# Mutating an antibody Fv against Rothia monooxygenase ycnE

This Fv covers a surface of the Rothia monooxygenase ycnE where helices lie alongside beta strands and a short stretch of loop. The patch mixes hydrophobic side chains with glutamines and charged residues.

Target sequence: MIGVYAGVSVKPEHVEEFLASTPALVEASRKDAGNISYDFGPATGVPPAGEPRVFAFIERWESQQALEAHMATEHFGTAVKTWEPLLAAELDVRIFEM

Starting Fv: VH: QVQLQESGPGLVKPSETLSLTCTVSGFSISDDYWHWVRQAPGKGLEWLGVIDTTEEVKYNTPFTSRLTISVDTSKNQFSLKLSSVTAADTAVYYCARQFVFSFDHWGQGTLVTVSS VL: EIVLTQSPDFQSVTPKEKVTITCRASQSVLFNLHWYQQKPDQSPKLLIKHASQLQSGIPSRFSGSGSGTDFTLTINSLEAEDAATYYCQQLRPGPVTFGQGTKLEIK

Structure prediction before any mutation:
């Protein structure tokens, strides 16, 4: 079983656009073969005005093959490409064996 | 612990077949992707091919006519055969495990010299 | 096939310096770009995976950045033991490719 943490730091002026993109990704990702769970939410607390908003995807996959196939999907690639101009920092992706 | 070790003859004559085996310990070979990579003396890394969890193979284009990669699950091993070798095939040969698009474990490497 | 081009091919470096190595992909690999260190007569060792994730056991002076086509490996305070050849690698999409390597030597 593979766990994934993907931290997303979003420019404050782009938060609404970013959030609009996430429901389609979550729905599609939950249907990908071998997905156990795929959850999205904001970091707790309120950031100071003008600072980035932080979100996370927390995922579980049956195998590395399932995660690799997910990362090759069109819905994954489109999401990452759409986010590039919206992010204040690079994605913080961490992958765990569990 | 995952450990990989290459074995096979260190000297092969031109036109003959180079044959190597990678022995895997700590993991079942049927659960992962397994690669062969080589490095000619003083040169960079060159990918040769991969065998996947269904025993399907993919070879680097220049090697498609000469290269065979296979697995023996009962021995937890996978193997490389490269036919019709020349001096240009002299290299250190590595086996490697793929984990989420990266190579997280490598064998120690074995030098194969192609010489008369 | 995705071509990975590293820069520079070779660099003579001084301990304590900040060293930057670049890797450019001929088409987007998103964040699927990985870095390896190879010391003389040793096998490659994974340093950085997925552009910026430090492999367990690798010193924090190493960092990676970039996405899409342009990637950077940084050594923030070079140590003598960091003299090695560094390779970038991708395997999605297409066949596995490596950069040509960047050799760092101590002045």
């Amino acid at each position: 079983m593979i766990g994934v943490y993907a931290g997303v730091s979003v420019k404050p002026e782009h938060v609404e656009e970013f959030l609009a993109s996430t429901p389609a990704l979550v729905e599609a990702s939950r249907k990908d073969a071998g997905n156990i769970s795929y959850d999205f939410g904001p970091a707790t607390g309120v950031p100071p005005a003008g600072e980035p908003r932080v979100f996370a995807f927390i995922e579980r996959w049956e195998s590395q093959q399932a995660l690799e196939a997910h990362m090759a999907t069109e819905h994954f690639g489109t999401a990452v490409k759409t986010w590039e101009p919206l992010l204040a920092a690079e994605l913080d992706v961490r992958i765990f064996e569990m | 612990q995952v450990q990989l070790q290459e074995s096979g003859p260190g000297l092969v004559k031109p036109s003959e077949t180079l044959s190597l085996t990678c022995t895997v310990s700590g993991f079942s070979i049927s659960d992962d992707y397994w690669h062969w990579v080589r490095q000619a003396p003083g040169k960079g890394l060159e990918w040769l091919g991969v065998i996947d969890t269904t025993e399907e193979v993919k070879y680097n284009t220049p090697f498609t006519s000469r290269l065979t990669i296979s697995v023996d699950t009962s021995k937890n091993q996978f193997s490389l055969k490269l036919s019709s070798v020349t001096a240009a095939d002299t290299a250190v040969y590595y086996c490697a495990r793929q984990f989420v698009f990266s190579f997280d474990h490598w064998g120690q490497g074995t030098l194969v010299t192609v010489s008369s | 096939e995705i071509v990975l081009t590293q820069s520079p091919d070779f660099q003579s470096v001084t301990p304590k310096e900040k060293v930057t190595i670049t890797c450019r992909a001929s088409q987007s690999v998103l964040f699927n770009l990985h870095w390896y260190q190879q010391k003389p007569d040793q096998s490659p060792k994974l340093l950085i995976k997925h552009a910026s994730q430090l492999q367990s056991g690798i010193p924090s002076r190493f960092s990676g950045s970039g996405s899409g086509t342009d990637f950077t490996l940084t050594i923030n305070s070079l140590e003598a033991e960091d003299a090695a050849t560094y390779y970038c690698q991708q395997l999605r999409p297409g066949p596995v490719t490596f950069g040509q390597g960047t050799k760092l030597e101590i002045k």

All structures and binding outcomes here are computed predictions, not assay results. Numbering is sequential along each chain, not by an antibody scheme. Each candidate is made from the best design so far, called the template.

## CDR-H3 and the surrounding loops

Relative to the starting template, heavy-chain R97F with light-chain R92E is predicted to make the Fv a far poorer binder. Heavy-chain Arg97 in CDR-H3 forms a salt bridge with target Glu97, while light-chain Arg92 in CDR-L3 rests against target Ala72 and hydrogen-bonds to its backbone. The candidate has no reliable bound pose. Phenylalanine cannot keep the salt bridge, and glutamate brings negative charge toward an already acidic patch, so either mutation could be responsible.

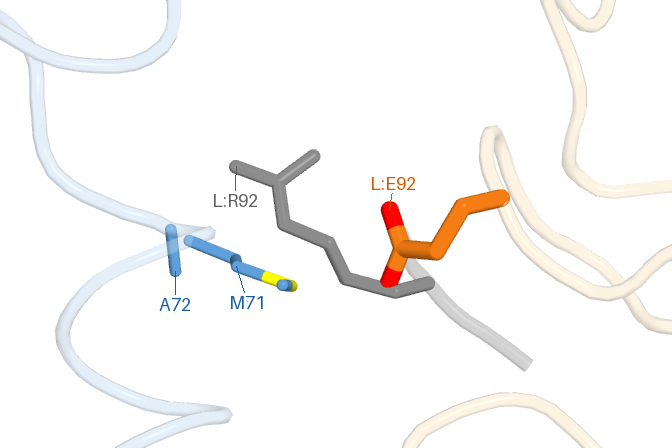
Light-chain R92E is shown beside target Met71 and Ala72, with the old side chain gray, the new one orange and target residues blue. The close-ups each come from a single predicted structure, whose polar contacts are dashed; the text follows the consensus of the predictions, so the two can differ.

Under heavy-chain D31T and light-chain F31V, the interface is expected to become much weaker. Heavy-chain Asp31 in CDR-H1 bonds to target Gln65 through its backbone, which threonine could in principle also do. Light-chain Phe31 in CDR-L1 nestles among target Met71, Phe76, Val80, Leu91 and Val93. Valine is probably too short to fill that hollow, although the candidate cannot be placed confidently and the mutations are not separated.

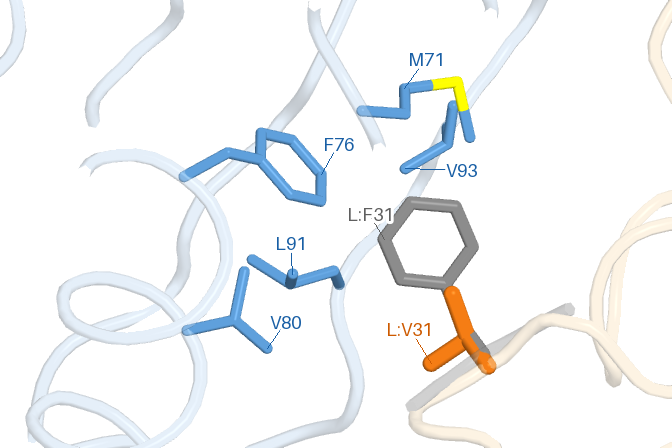
Light-chain F31V is laid onto the earlier design's pose, among target Met71, Phe76, Val80, Leu91 and Val93.

Carrying heavy-chain V100L, the Fv is severely impaired in predicted binding. In the template, this CDR-H3 valine touches target Leu67 and Ile95 while its backbone hydrogen-bonds to target Gln64 and Glu68. No convincing complex emerges with leucine. Since both residues are hydrophobic, shape is the likely issue: a longer side chain may push the backbone away from its partners.

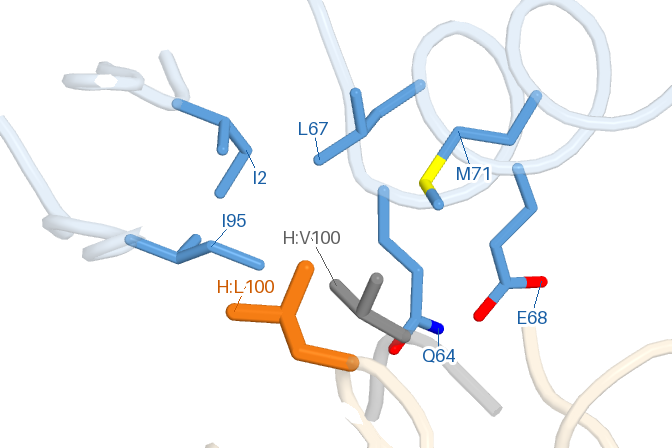
Heavy-chain V100L is shown with target Ile2, Gln64, Leu67, Glu68, Met71 and Ile95.

## CDR-L2 along the target's strand

Light-chain Q53N is a probable improvement in modelled binding. Glutamine at this CDR-L2 position lies against target Arg94, whereas asparagine hydrogen-bonds to the backbone of target Val93. Light-chain Leu30 also gains contact with target Val80. The shorter side chain seems to put its amide at a suitable distance from the strand backbone. This candidate becomes the template.

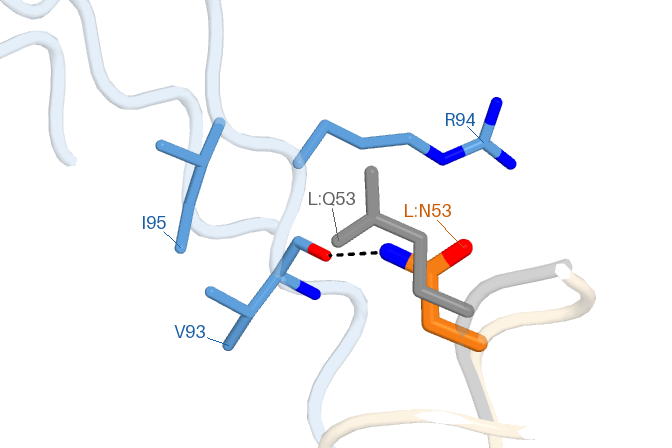
Light-chain Q53N is shown next to target Val93, Arg94 and Ile95.

Modelling light-chain H50Y suggests much poorer binding. The histidine, also in CDR-L2, only grazes target Ile95, yet the tyrosine candidate finds no dependable pose. So faint a contact does not explain the loss, though there may simply be no room for a larger ring.

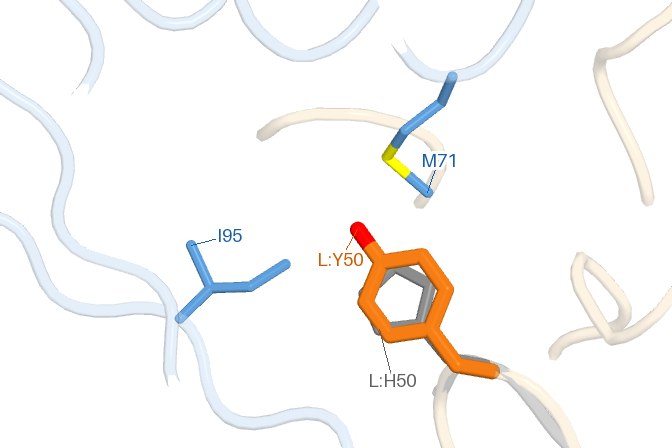
Light-chain H50Y is overlaid on the earlier design's pose, near target Met71 and Ile95.

## The target's helices and the interface rim

The candidate with heavy-chain Y33S and F101L may well bind more tightly than the template, according to the prediction. Heavy-chain Tyr33 in CDR-H1 leans on target Gln65, while serine makes no lasting contact. In CDR-H3, heavy-chain Leu101 keeps the phenylalanine's backbone hydrogen bond to target Glu68 and its packing against Glu68 and Met71. Light-chain Leu30 additionally reaches target Gly77. Less bulk may let the Fv settle more comfortably, but this comparison cannot divide the credit. Both mutations are carried forward.

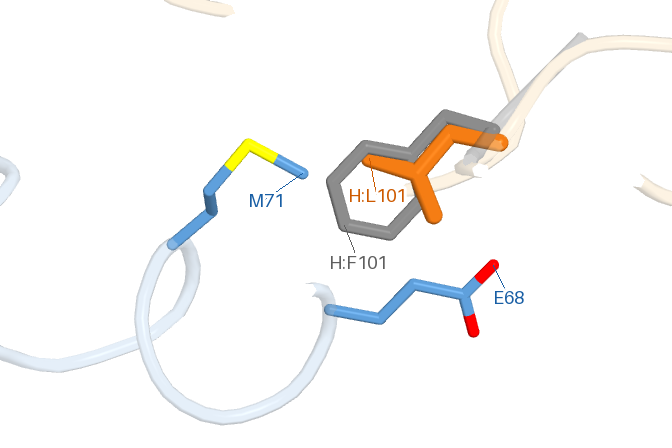
Heavy-chain F101L is shown against target Glu68 and Met71.

Compared with that template, heavy-chain T53S plus light-chain S52K makes a poorer predicted binder. In CDR-H2, replacing threonine with serine reduces packing against target Gln65 to a faint touch. Light-chain Ser52 in CDR-L2 only brushes target Glu90 and Leu91, whereas lysine bonds to the Glu90 backbone and contacts target Asp92. Those gains may not repay the lost packing or the cost of immobilizing a flexible lysine. Neither mutation is kept.

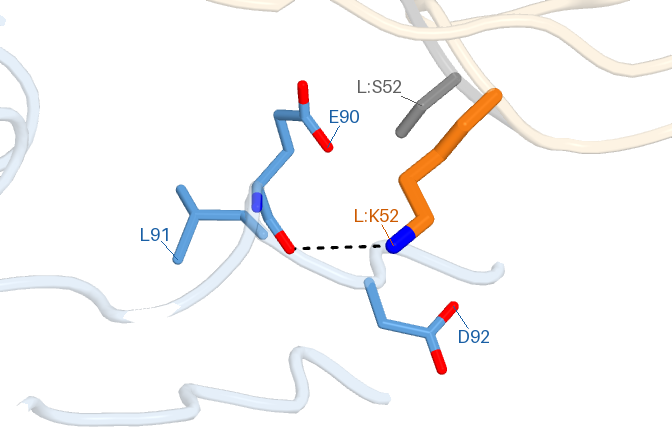
Light-chain S52K is shown with target Glu90, Leu91 and Asp92.

With heavy-chain T53D and light-chain P95V, the computed interface becomes stronger. Heavy-chain Asp53 sits against target Gln65 as threonine does, and neither proline nor valine at the CDR-L3 position holds a steady target contact. Light-chain Arg92 even loses its packing against target Ala72. The contacts do not explain the gain, although replacing proline could change how the loop sits. Both mutations enter the template.

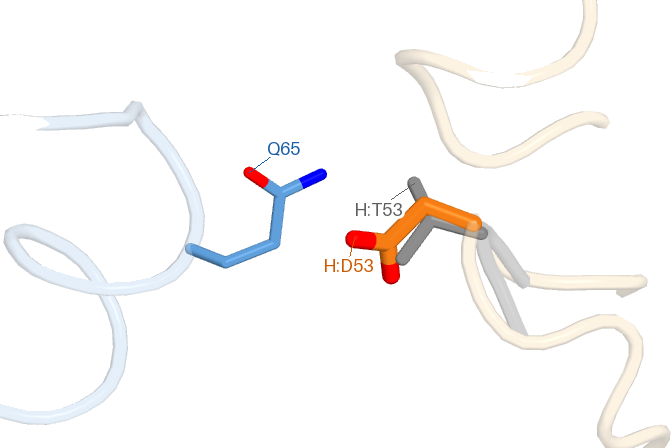
Heavy-chain T53D is shown beside target Gln65.

Carrying heavy-chain S102A and light-chain L30M, the Fv is expected to be greatly impaired in binding. The CDR-H3 position has no stable target contact as serine or alanine. Light-chain Leu30 in CDR-L1 covers target Phe76, Gly77 and Val80; methionine loses Gly77, and neighboring light-chain Phe31 loses Val80. Branched leucine may fit this helix better, but an indirect effect of the alanine cannot be excluded. The template stays.

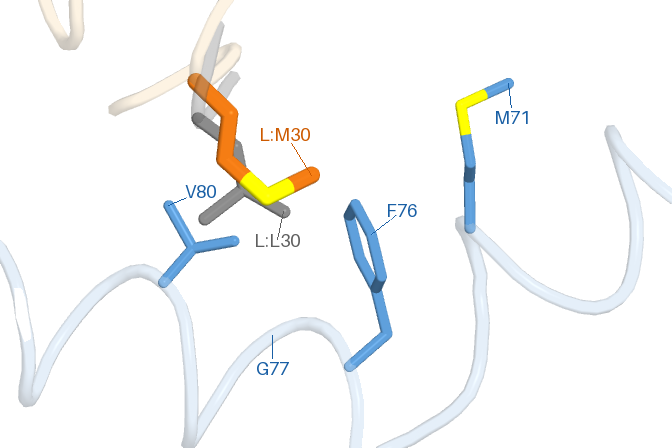
Light-chain L30M is shown with target Met71, Phe76, Gly77 and Val80.

Heavy-chain S28T is a probable wash for predicted binding. Neither residue at this CDR-H1 position engages the target consistently, so the extra methyl group presumably has little to act on. The template keeps serine.

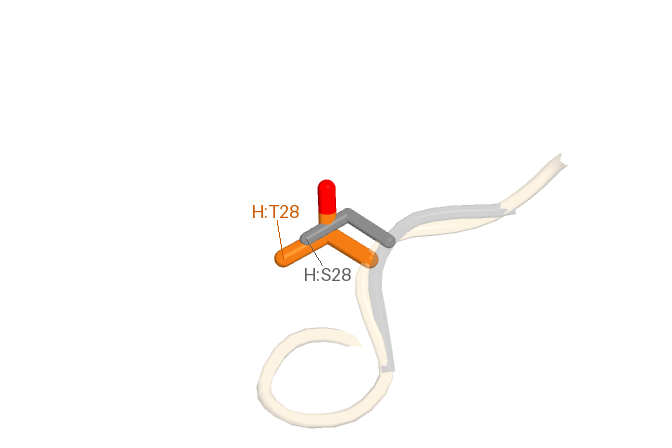
Heavy-chain S28T is shown with no target residue close enough to draw.

## CDR-H3 between helix and strands

The calculation for heavy-chain F99A suggests far poorer binding. The phenylalanine spans target Ile2, Ile95 and Glu97 on the strands and Gln64 on the helix. With alanine, the Fv has no trustworthy placement. A methyl group probably cannot replace the broad ring surface that bridges these elements.

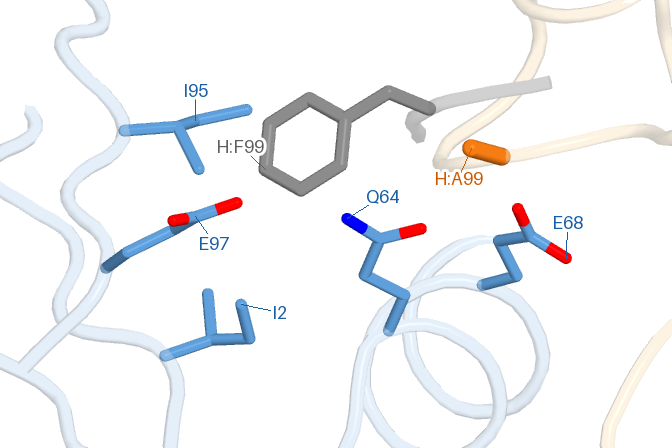
Heavy-chain F99A is shown among target Ile2, Gln64, Glu68, Ile95 and Glu97.

Taken alone, heavy-chain V100T is predicted to leave the Fv binding much less tightly than the template. Threonine has nearly the shape of valine, but would bring a hydroxyl toward target Leu67 and Ile95, and no reliable pose results. Burying that polar group is a plausible penalty. Together with the leucine candidate, this suggests that both size and nonpolar character matter here.

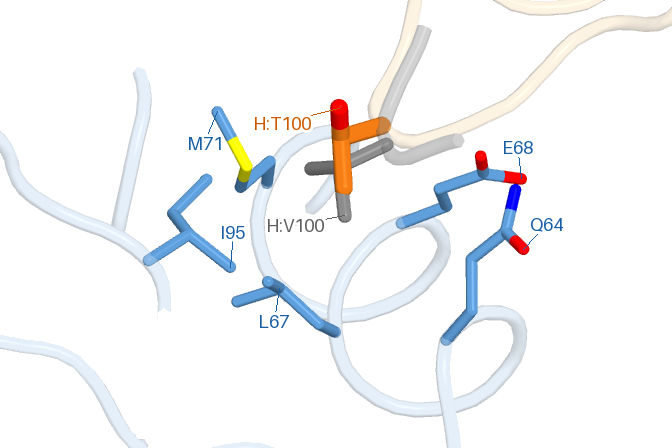
Heavy-chain V100T is shown with target Gln64, Leu67, Glu68, Met71 and Ile95.

Relative to the template, heavy-chain Q98Y with V100H makes a much poorer binder in the model. Heavy-chain Gln98 hydrogen-bonds to target Gln64 through its backbone and to Glu68 through its side chain. The candidate yields no credible complex. Tyrosine removes the glutamine's amide, and histidine is larger and more polar than valine. The result fits the other substitutions of that valine, but leaves the tyrosine's own effect unknown.

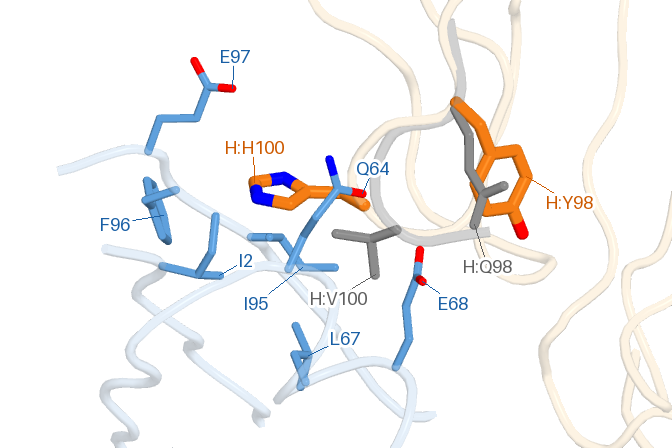
Heavy-chain Q98Y and V100H are laid onto the earlier design's pose, near target residues including Gln64, Leu67, Glu68 and Ile95.

## Around target Met71, Phe76 and Val80

Under light-chain L30K, the modelled interface becomes much weaker. Lysine retains contact with target Gly77 but gives up Phe76 and Val80. Light-chain Phe31 also loses target Val93, and light-chain His50 loses target Ile95, while light-chain Ser67 gains a hydrogen bond to target Glu84. A charged residue on this hydrophobic patch appears to unsettle packing across the light chain.

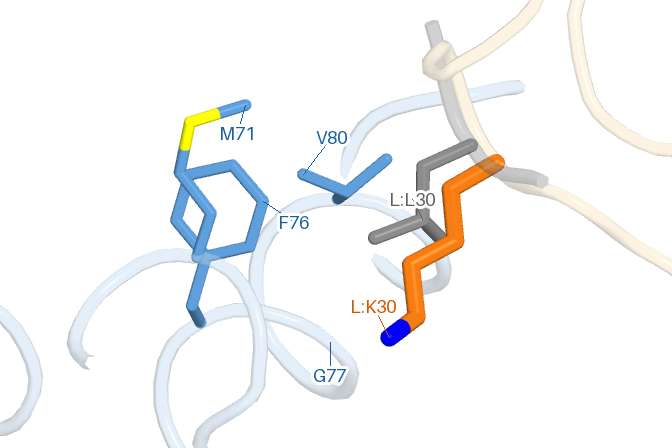
Light-chain L30K is shown beside target Met71, Phe76, Gly77 and Val80.

Carrying heavy-chain L101F, the Fv is strongly impaired in computed binding. Leucine fits against target Glu68 and Met71, and restoring phenylalanine leaves no well-defined pose. This isolates a preference for leucine in the current template. Phenylalanine makes those same contacts in the starting design, however, so tolerance for the ring probably depends on the other mutations acquired since.

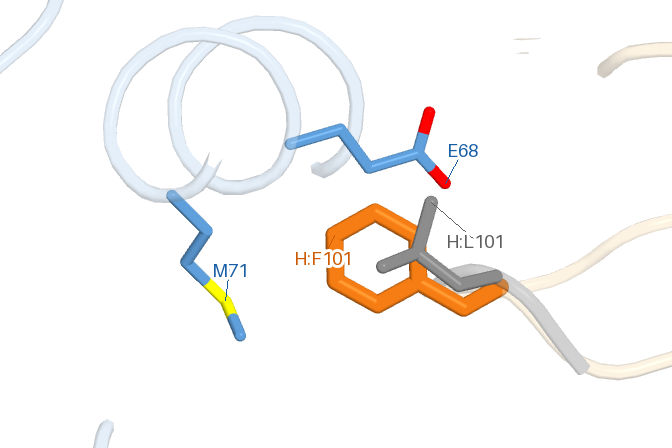
Heavy-chain L101F is shown with target Glu68 and Met71.

Heavy-chain L101N with light-chain F31Y is predicted to be a large impairment. Asparagine preserves the backbone hydrogen bond to target Glu68 but loses the leucine's packing. Tyrosine keeps target Val80 and Leu91 while losing Met71, Phe76 and Val93, and light-chain His50 loses target Ile95. Both mutations add polarity where nonpolar contact seems preferred, so neither can be singled out. The template is unchanged.

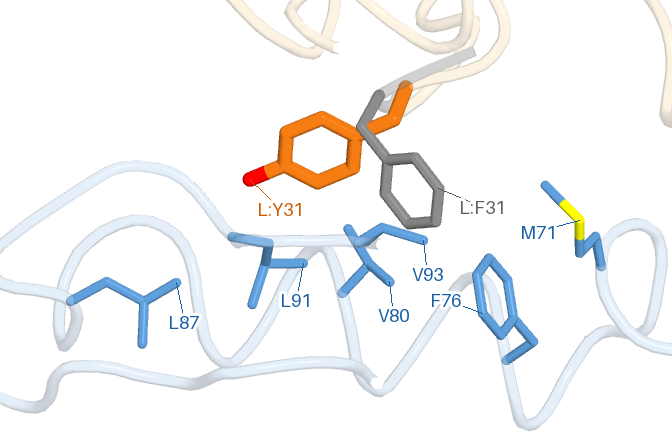
Light-chain F31Y is shown among target Met71, Phe76, Val80, Leu87, Leu91 and Val93.

## The whole interface

The best design overall carries heavy-chain Y33S, T53D and F101L with light-chain Q53N and P95V. It is predicted to bind far better than the starting Fv, and its interface is modelled with confidence.

Final Fv: VH: QVQLQESGPGLVKPSETLSLTCTVSGFSISDDSWHWVRQAPGKGLEWLGVIDDTEEVKYNTPFTSRLTISVDTSKNQFSLKLSSVTAADTAVYYCARQFVLSFDHWGQGTLVTVSS VL: EIVLTQSPDFQSVTPKEKVTITCRASQSVLFNLHWYQQKPDQSPKLLIKHASNLQSGIPSRFSGSGSGTDFTLTINSLEAEDAATYYCQQLRPGVVTFGQGTKLEIK

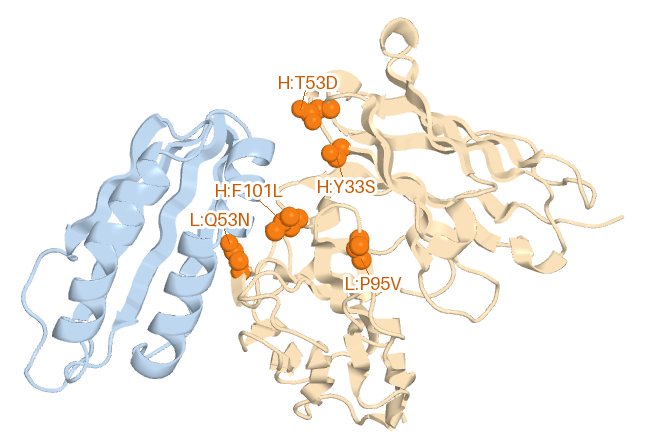
The final complex shows the target in pale blue and the binder in pale orange, with side chains that differ from the start as orange spheres.

The predictions favor a closely fitted CDR-H3. On the heavy chain, that means an aromatic Phe99 bridging helix and strands, a small nonpolar Val100 against target Leu67 and Ile95, and, in this background, an aliphatic Leu101 beside target Met71. The loop's hydrogen bonds to target Gln64 and Glu68 and its salt bridge to Glu97 persist in the best design, although heavy-chain Arg97 and Gln98 are never changed alone.

On the light chain, the predictions favor hydrophobic Leu30 and Phe31 over the patch around target Phe76 and Val80, histidine over tyrosine at position 50, and the short amide of Asn53 facing the backbone of target Val93. They argue against enlarging closely fitted side chains, removing the heavy-chain Phe99 ring, or putting polar groups into the hydrophobic contacts, even when a new hydrogen bond appears elsewhere.